# Mutating a minibinder against a Bifidobacterium reductase

Our target is an NADPH-dependent reductase from Bifidobacterium.

Target sequence: MTKLLFVVGSLHKNGFNHQLADEAKTLIGDRAEVEFLDYTDVPFFDQDVEFPNPPAAVDAARKAVVEADGVWIFSPEYNYSYPGVLKNLLDWLSRPLEPFPAESASVLAGKKVAISSVAGQSAGAGTRAKLNEVLGFNKAELLPVDEQAGFALAPEAWGTGKLGLTDEDKAKLAAEADAFLKFVEE

Starting binder: SEEQERKMESMRRLAEKYPAHRQAILNELALMEANPDKIPGLIDSLMMQLAESPEGAPPELFADLLAARS

Structure prediction before any mutation:
Amino acid sequence: MTKLLFVVGSLHKNGFNHQLADEAKTLIGDRAEVEFLDYTDVPFFDQDVEFPNPPAAVDAARKAVVEADGVWIFSPEYNYSYPGVLKNLLDWLSRPLEPFPAESASVLAGKKVAISSVAGQSAGAGTRAKLNEVLGFNKAELLPVDEQAGFALAPEAWGTGKLGLTDEDKAKLAAEADAFLKFVEE
Amino acid sequence: SEEQERKMESMRRLAEKYPAHRQAILNELALMEANPDKIPGLIDSLMMQLAESPEGAPPELFADLLAARS
């Protein structure tokens, strides 16, 4: 069975981007096994602790990425970019697995990745642009940009805390899910 | 512009009105002062950061931020 790793760009379990990820899981149904990455305990990146044994939380995140057939990132947009906690995770995931002179790729190289966002009026265009840039630099295989969905939060949702996707929004997210499953299974 | 200055003044008033969120509002205001052409997006960023925080924010703060954005 296809295995997908969901990475939410903020750590709050009830945030809008976590709700988007929950909806994506519902839309996928039985077509894939979905695991949410818990990277709460990943420490700030520090080369002094990278080798010989990285922090256990880093090892766990790397293992989850390796075992997944695809990674789907759901990110808010903070200051026209993605959150610092997600950047820190990606800094760790971008590192080669062994020190010089052994040459090893990072777990991101060749990994199939999709990106979605819930944000304000930009629909997260900035966070998706910056994520495509950093993941592309790290040789991830990105779902084409025109298949990546972004959602502008409805004004009332800010007060209720509930995402409240319209039928059109759900169809858009389902289209990304369908495209990503096809992309991963190629 | 006058509209940009009015939005920043609204943010200053909101920092006074919401003491529990004063520092978060003032931090974003500093970005707005440095990037006045980005003010609506920076208000959206503040709202998203508040909404994604475990502490959250009162619904009236979101209503006030939406008004300042518009």

Every structure and outcome we discuss is a computed prediction, and none comes from an experiment.

## Trial 1: R69→T

The starting design is our first reference. Its R69, in helix 4, rests against the target's Q121, and we shorten it to threonine.

This mutation is predicted to impair binding severely. The binder no longer has a reliable placement on the target. A short, branched side chain may lack the reach and flexibility that this position needs.

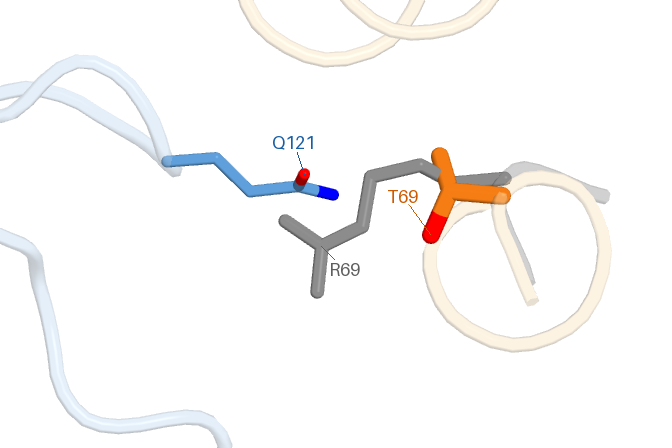
R69→T beside Q121, with the old side chain in gray, the new one in orange and the target in blue. Only one of the repeated predictions is pictured each time, with dashes for its possible hydrogen bonds; a bond that most other predictions lack is treated as absent in the text.

## Trial 2: P40→N, L42→D and F62→L

In binder helix 3, P40 grazes the target's Q121 and L42 lies against its Y80. F62, in helix 4, leans on the target's W158.

The triple mutant is a far poorer predicted binder, with no dependable bound structure. Putting a charge beside Y80 or removing the aromatic ring beside W158 could each be costly, but we cannot separate the three mutations.

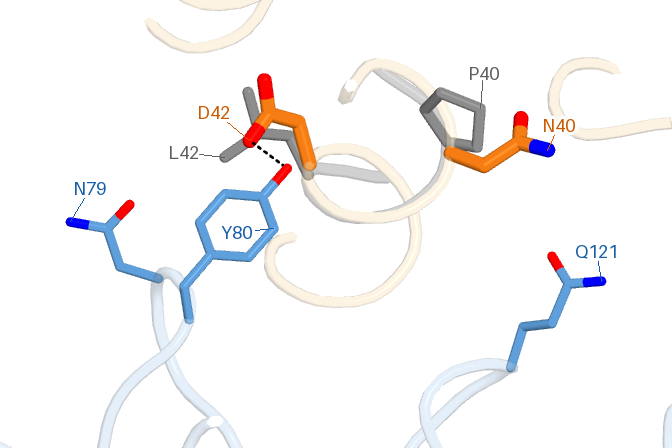
L42→D and P40→N, with the target's N79, Y80 and Q121.

## Trial 3: E52→D

E52, in binder helix 3, hydrogen-bonds to the target's S10 and to the backbone of F16 and N17, and it touches G15. Aspartate keeps the charge but is one carbon shorter.

The change is expected to enhance affinity, and this design becomes the reference. D52 gives up the backbone bonds, stays against S10, and now touches and hydrogen-bonds to the target's Y78. Perhaps the shorter chain holds its carboxylate at a better distance for the tyrosine hydroxyl.

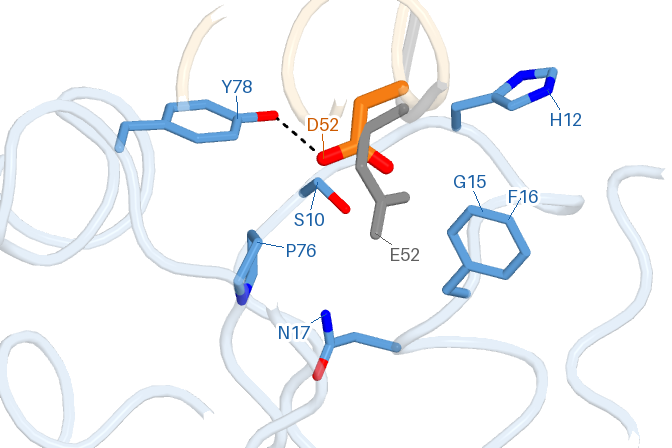
E52→D among the target's S10, H12, G15, F16, N17, P76 and Y78.

## Trial 4: E28→Q

E28 sits in binder helix 2 and has no lasting contact with the target. Glutamine swaps its acid for a neutral amide.

This design is predicted to bind much more tightly, so we carry it forward. Q28 hydrogen-bonds to the target's N79, while the binder's S45 settles against Y78 and N79 and hydrogen-bonds to the latter. An amide can donate as well as accept hydrogen bonds, which probably makes it a better partner for asparagine.

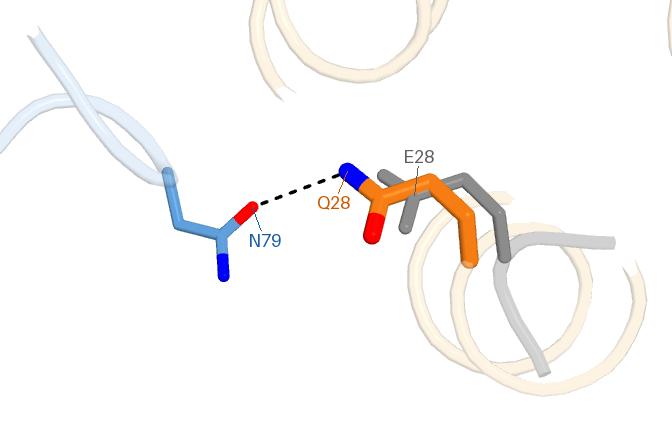
E28→Q next to the target's N79.

## Trial 5: M11→F, G41→E and D52→E

The binder's M11, in helix 1, makes no regular target contact. The backbone of G41, in helix 3, hydrogen-bonds to the target's Y80, and D52 now bonds to both S10 and Y78.

Together these mutations are expected to reduce affinity sharply. E52 regains its bonds to the target backbone but loses Y78, and neither F11 nor E41 holds on to the target. The binder's K38 loses its backbone bond to Y80, and S45 its packing against Y78 and N79. Undoing the aspartate probably contributes, and E41 may disturb the fit around Y80.

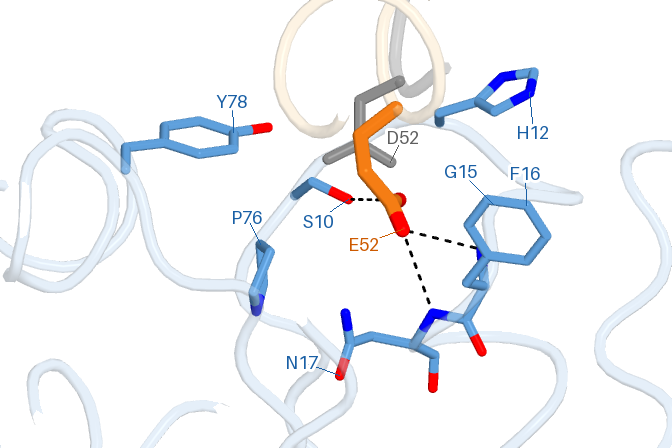
D52→E with the target's S10, H12, G15, F16, N17, P76 and Y78.

## Trial 6: D37→E

Next we lengthen D37, a binder loop residue with no persistent target contact.

Predicted binding is essentially unchanged, and we keep the reference. E37 does not engage the target either, so the extra carbon seems to matter little.

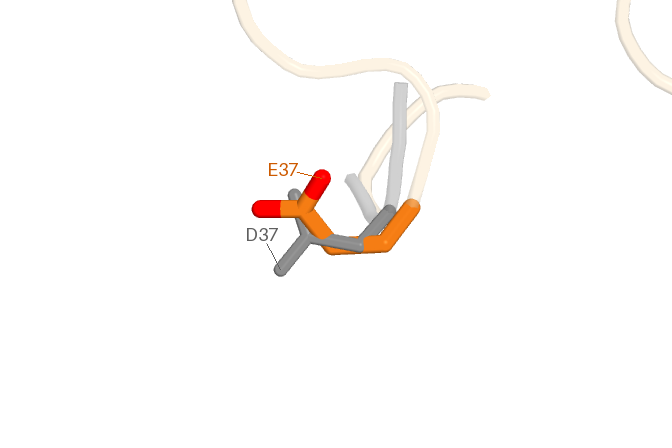
D37→E, with no target residue near enough to draw.

## Trial 7: K38→W, S45→F and R69→I

The binder's loop residue K38 lies against the target's Y80 and bonds to it through its own backbone. S45 nestles against Y78 and hydrogen-bonds to N79, while R69 touches Q121.

With all three replaced, the design is predicted to bind far more weakly, and its position on the target becomes uncertain. Phenylalanine has no hydroxyl to offer N79 and may be too large there. Isoleucine is branched like the earlier threonine at 69, however, so we cannot blame one site.

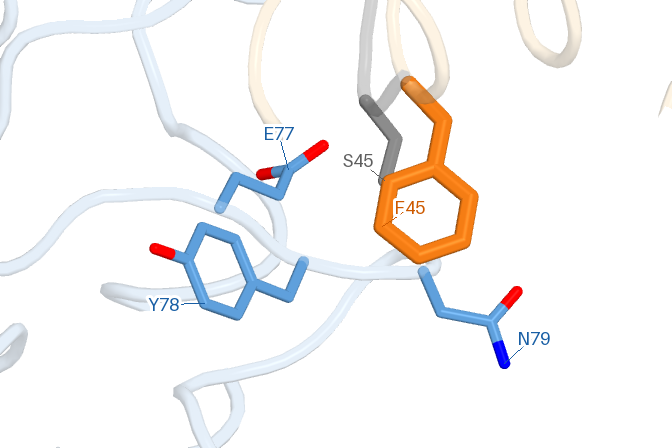
S45→F beside the target's E77, Y78 and N79.

## Trial 8: N35→H

N35 belongs to a binder loop and has no stable partner on the target. We make it histidine.

The result is about as good a predicted binder as the reference, which stays. H35 finds no partner either, suggesting that this position has little role in recognition.

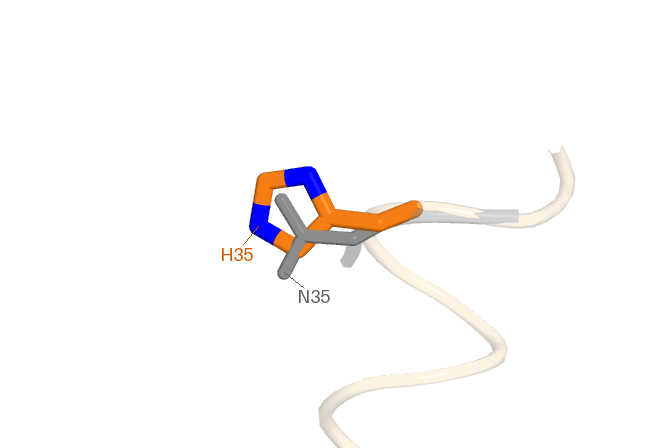
N35→H, with no target residue within drawing range.

## Trial 9: K38→E, G41→S and D52→S

The binder's K38 and G41 both make backbone hydrogen bonds to the target's Y80, and D52 bridges its S10 and Y78.

This combination is predicted to impair binding greatly, and no convincing complex emerges. We have reversed a charge, added a side chain near Y80 and removed a carboxylate. Any of these might be responsible.

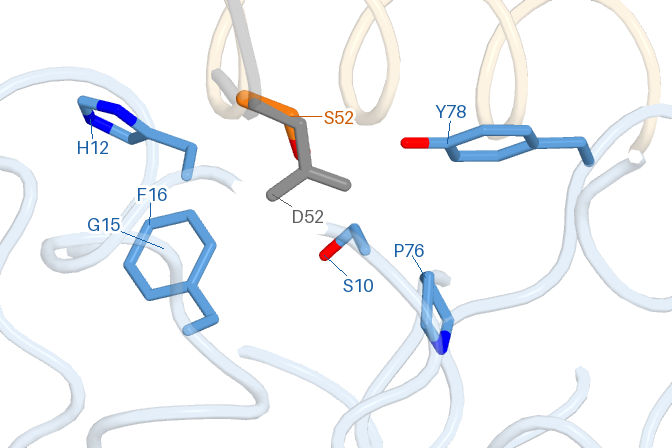
D52→S, overlaid on the earlier design's pose, with the target's S10, H12, G15, F16, P76 and Y78.

## Trial 10: P54→E

P54, in the binder loop after helix 3, only brushes the target's H12. We replace it with glutamate.

Expected affinity stays about level, so the reference keeps its proline. E54 is just as marginally in touch with H12, and apparently gains nothing useful from the histidine.

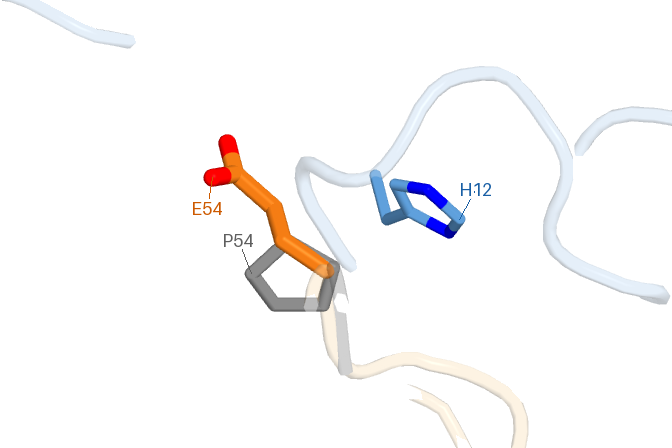
P54→E near the target's H12.

## Trial 11: M47→W

M47, in binder helix 3, lies against the target's W158. We give it a tryptophan ring of its own.

The mutant is a much poorer predicted binder and cannot be placed with confidence. Methionine can bend to follow an aromatic surface, whereas a broad, rigid indole probably does not fit the available space.

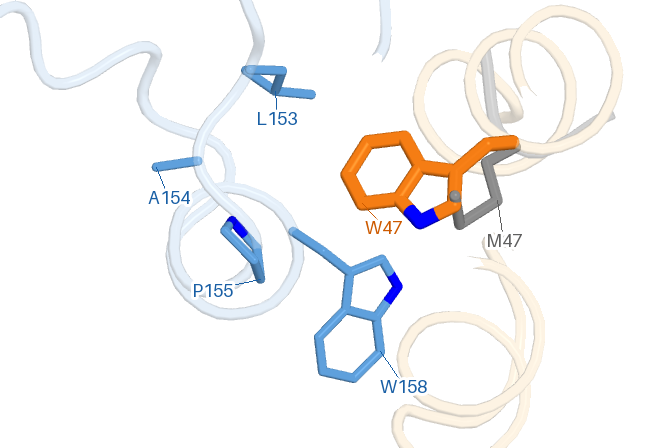
M47→W beside the target's L153, A154, P155 and W158.

## Trial 12: L42→V, D52→N and P59→H

The binder's L42 touches the target's Y80, and D52 bonds to S10 and Y78. P59, in helix 4, skims the target's G159.

We see a large drop in expected affinity, with no trustworthy bound arrangement. Valine has less reach than leucine, asparagine lacks aspartate's charge, and histidine is bulkier than proline. The trial cannot tell us which matters most.

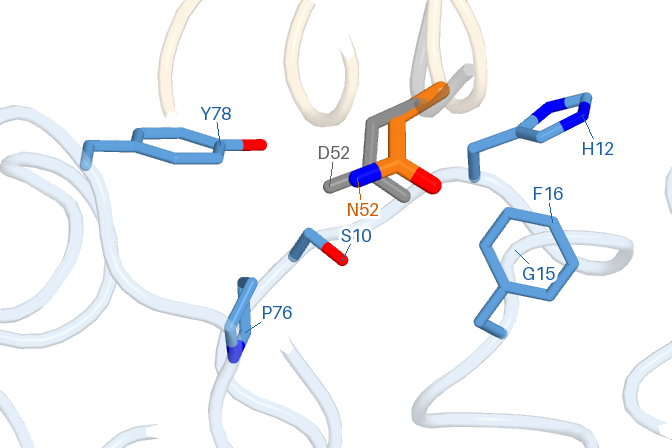
D52→N, superimposed on the earlier design's pose, with the target's S10, H12, G15, F16, P76 and Y78.

## Trial 13: D52→T

Now we mutate the binder's D52 alone, replacing the carboxylate that links the target's S10 and Y78 with threonine.

This design is predicted to bind much more weakly, and it finds no well-defined position. A lone hydroxyl on a branched side chain probably cannot serve both partners. Taken with the glutamate result, this suggests that both length and chemistry matter at 52.

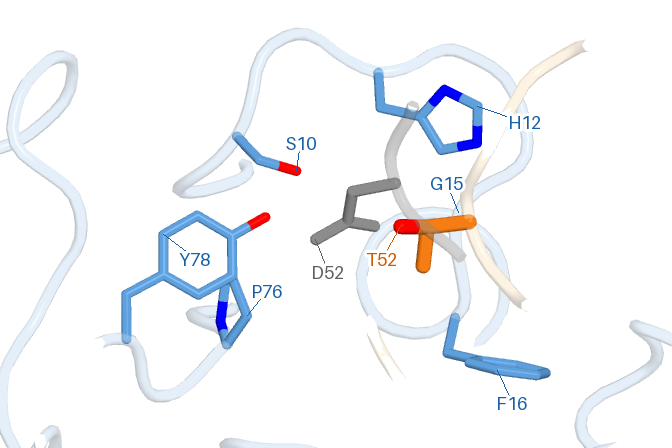
D52→T among the target's S10, H12, G15, F16, P76 and Y78.

## Trial 14: Q23→A, N27→D and P54→E

Q23 and N27, in binder helix 2, have no consistent target contacts, and P54 just brushes the target's H12.

The set is predicted to improve binding, and all three mutations enter the reference. A23 and D27 still do not engage the target, and E54 only grazes H12, so the contacts do not explain the gain. P54→E made little difference alone, which points to the helix 2 mutations or to the combination.

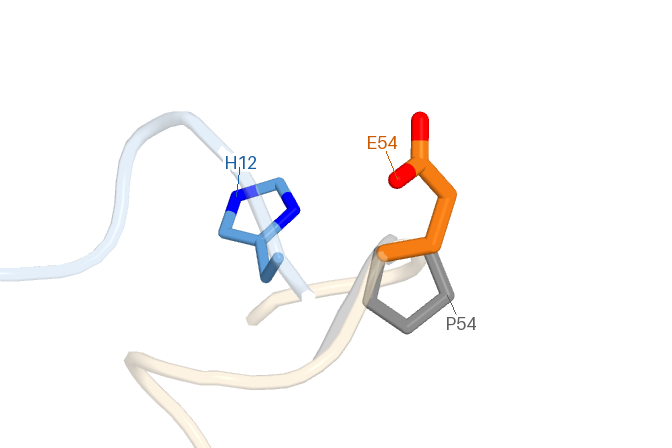
P54→E, one of this trial's mutations, near the target's H12.

## Trial 15: R69→F

We return to the binder's R69, still resting on the target's Q121, and try phenylalanine.

The mutation is expected to reduce affinity substantially. F69 fails to keep contact with the target, and elsewhere the binder's L42 loses its packing on Y80. A stiff, nonpolar ring seems a poor match for glutamine, and the effect appears to spread across the interface.

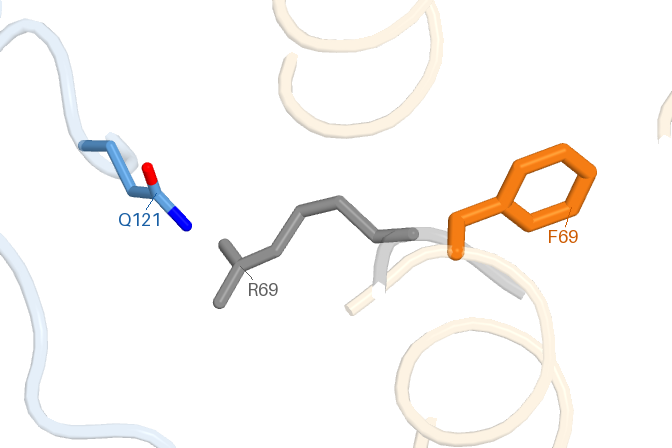
R69→F beside the target's Q121.

## Trial 16: R69→E

Here we reverse the charge of R69, the binder's contact with the target's Q121.

Predicted binding is much the same, and the reference retains arginine. E69 hydrogen-bonds to Q121, and the binder's G41 regains a backbone bond to Y80. Positive charge therefore seems dispensable. What arginine and glutamate share, and threonine, isoleucine and phenylalanine lack, is a flexible chain with a polar tip.

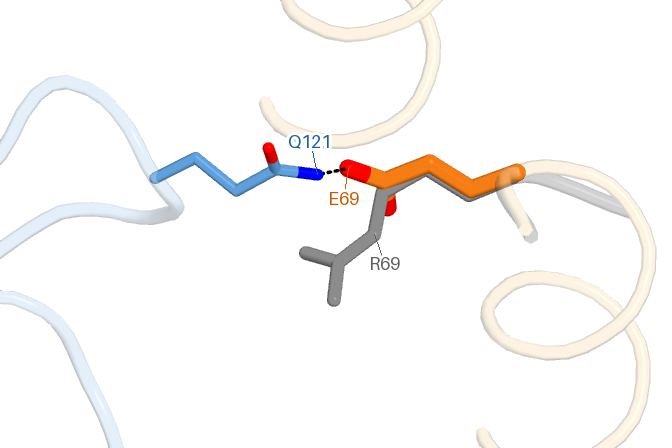
R69→E beside the target's Q121.

## Trial 17: G41→A

In the current reference, G41 of helix 3 is only lightly in touch with the target's Y80. Alanine adds a single methyl group.

That addition is predicted to impair binding heavily. A41 makes no lasting target contact, the binder's K38 loses both its bond and its packing with Y80, and Q28 loses its bond to N79. Glycine probably leaves room for this target loop to approach, which would also fit the poor showing of the designs carrying glutamate or serine here.

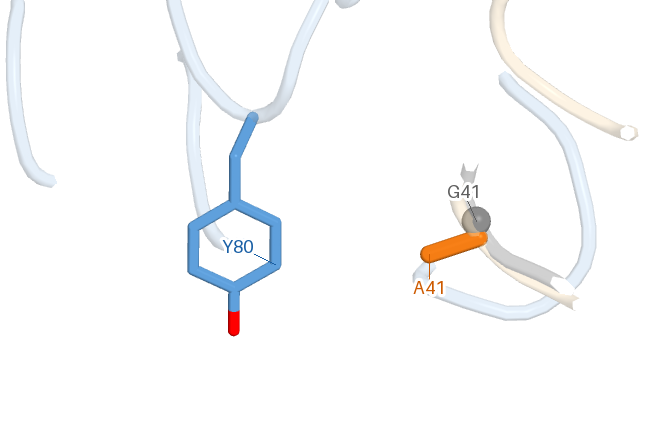
G41→A next to the target's Y80.

## The resulting design

The overall best comes from trial 14 and carries Q23→A, N27→D, E28→Q, E52→D and P54→E. It is a far better predicted binder than the start, with a confidently modelled interface.

Final binder: SEEQERKMESMRRLAEKYPAHRAAILDQLALMEANPDKIPGLIDSLMMQLADSEEGAPPELFADLLAARS

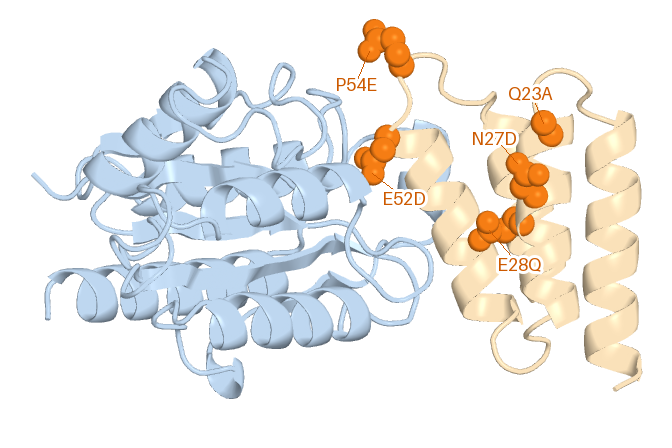
The final complex, with the target in pale blue, the binder in pale orange and the side chains that differ from the start as orange spheres.

## What this target wants

The predictions favor a nonpolar center, in which the binder's M47, F62 and L66 gather around the target's W158. The binder's M48 reaches F16, P76, Y78, A119 and W158, although we never vary it. At 47, flexible methionine is preferred to bulky tryptophan.

Along the target's Y78, N79 and Y80, they favor a close fit with neutral polar partners: an amide at binder position 28 and no side chain at 41. The best design also keeps a small hydroxyl at 45, with K38 and L42 against Y80, though these three are only mutated in combinations.

At binder position 52 they favor aspartate, bridging the target's S10 and Y78. Near the target's Q121, where the binder's D44 bonds to the backbone, position 69 suits a flexible polar side chain of either charge. Binder positions 35, 37 and 54 tolerate the substitutions we try.

For predicted affinity, the things to avoid are added bulk at 41 or 47, an acid at 28, replacing the aspartate at 52, and branched or aromatic side chains at 69.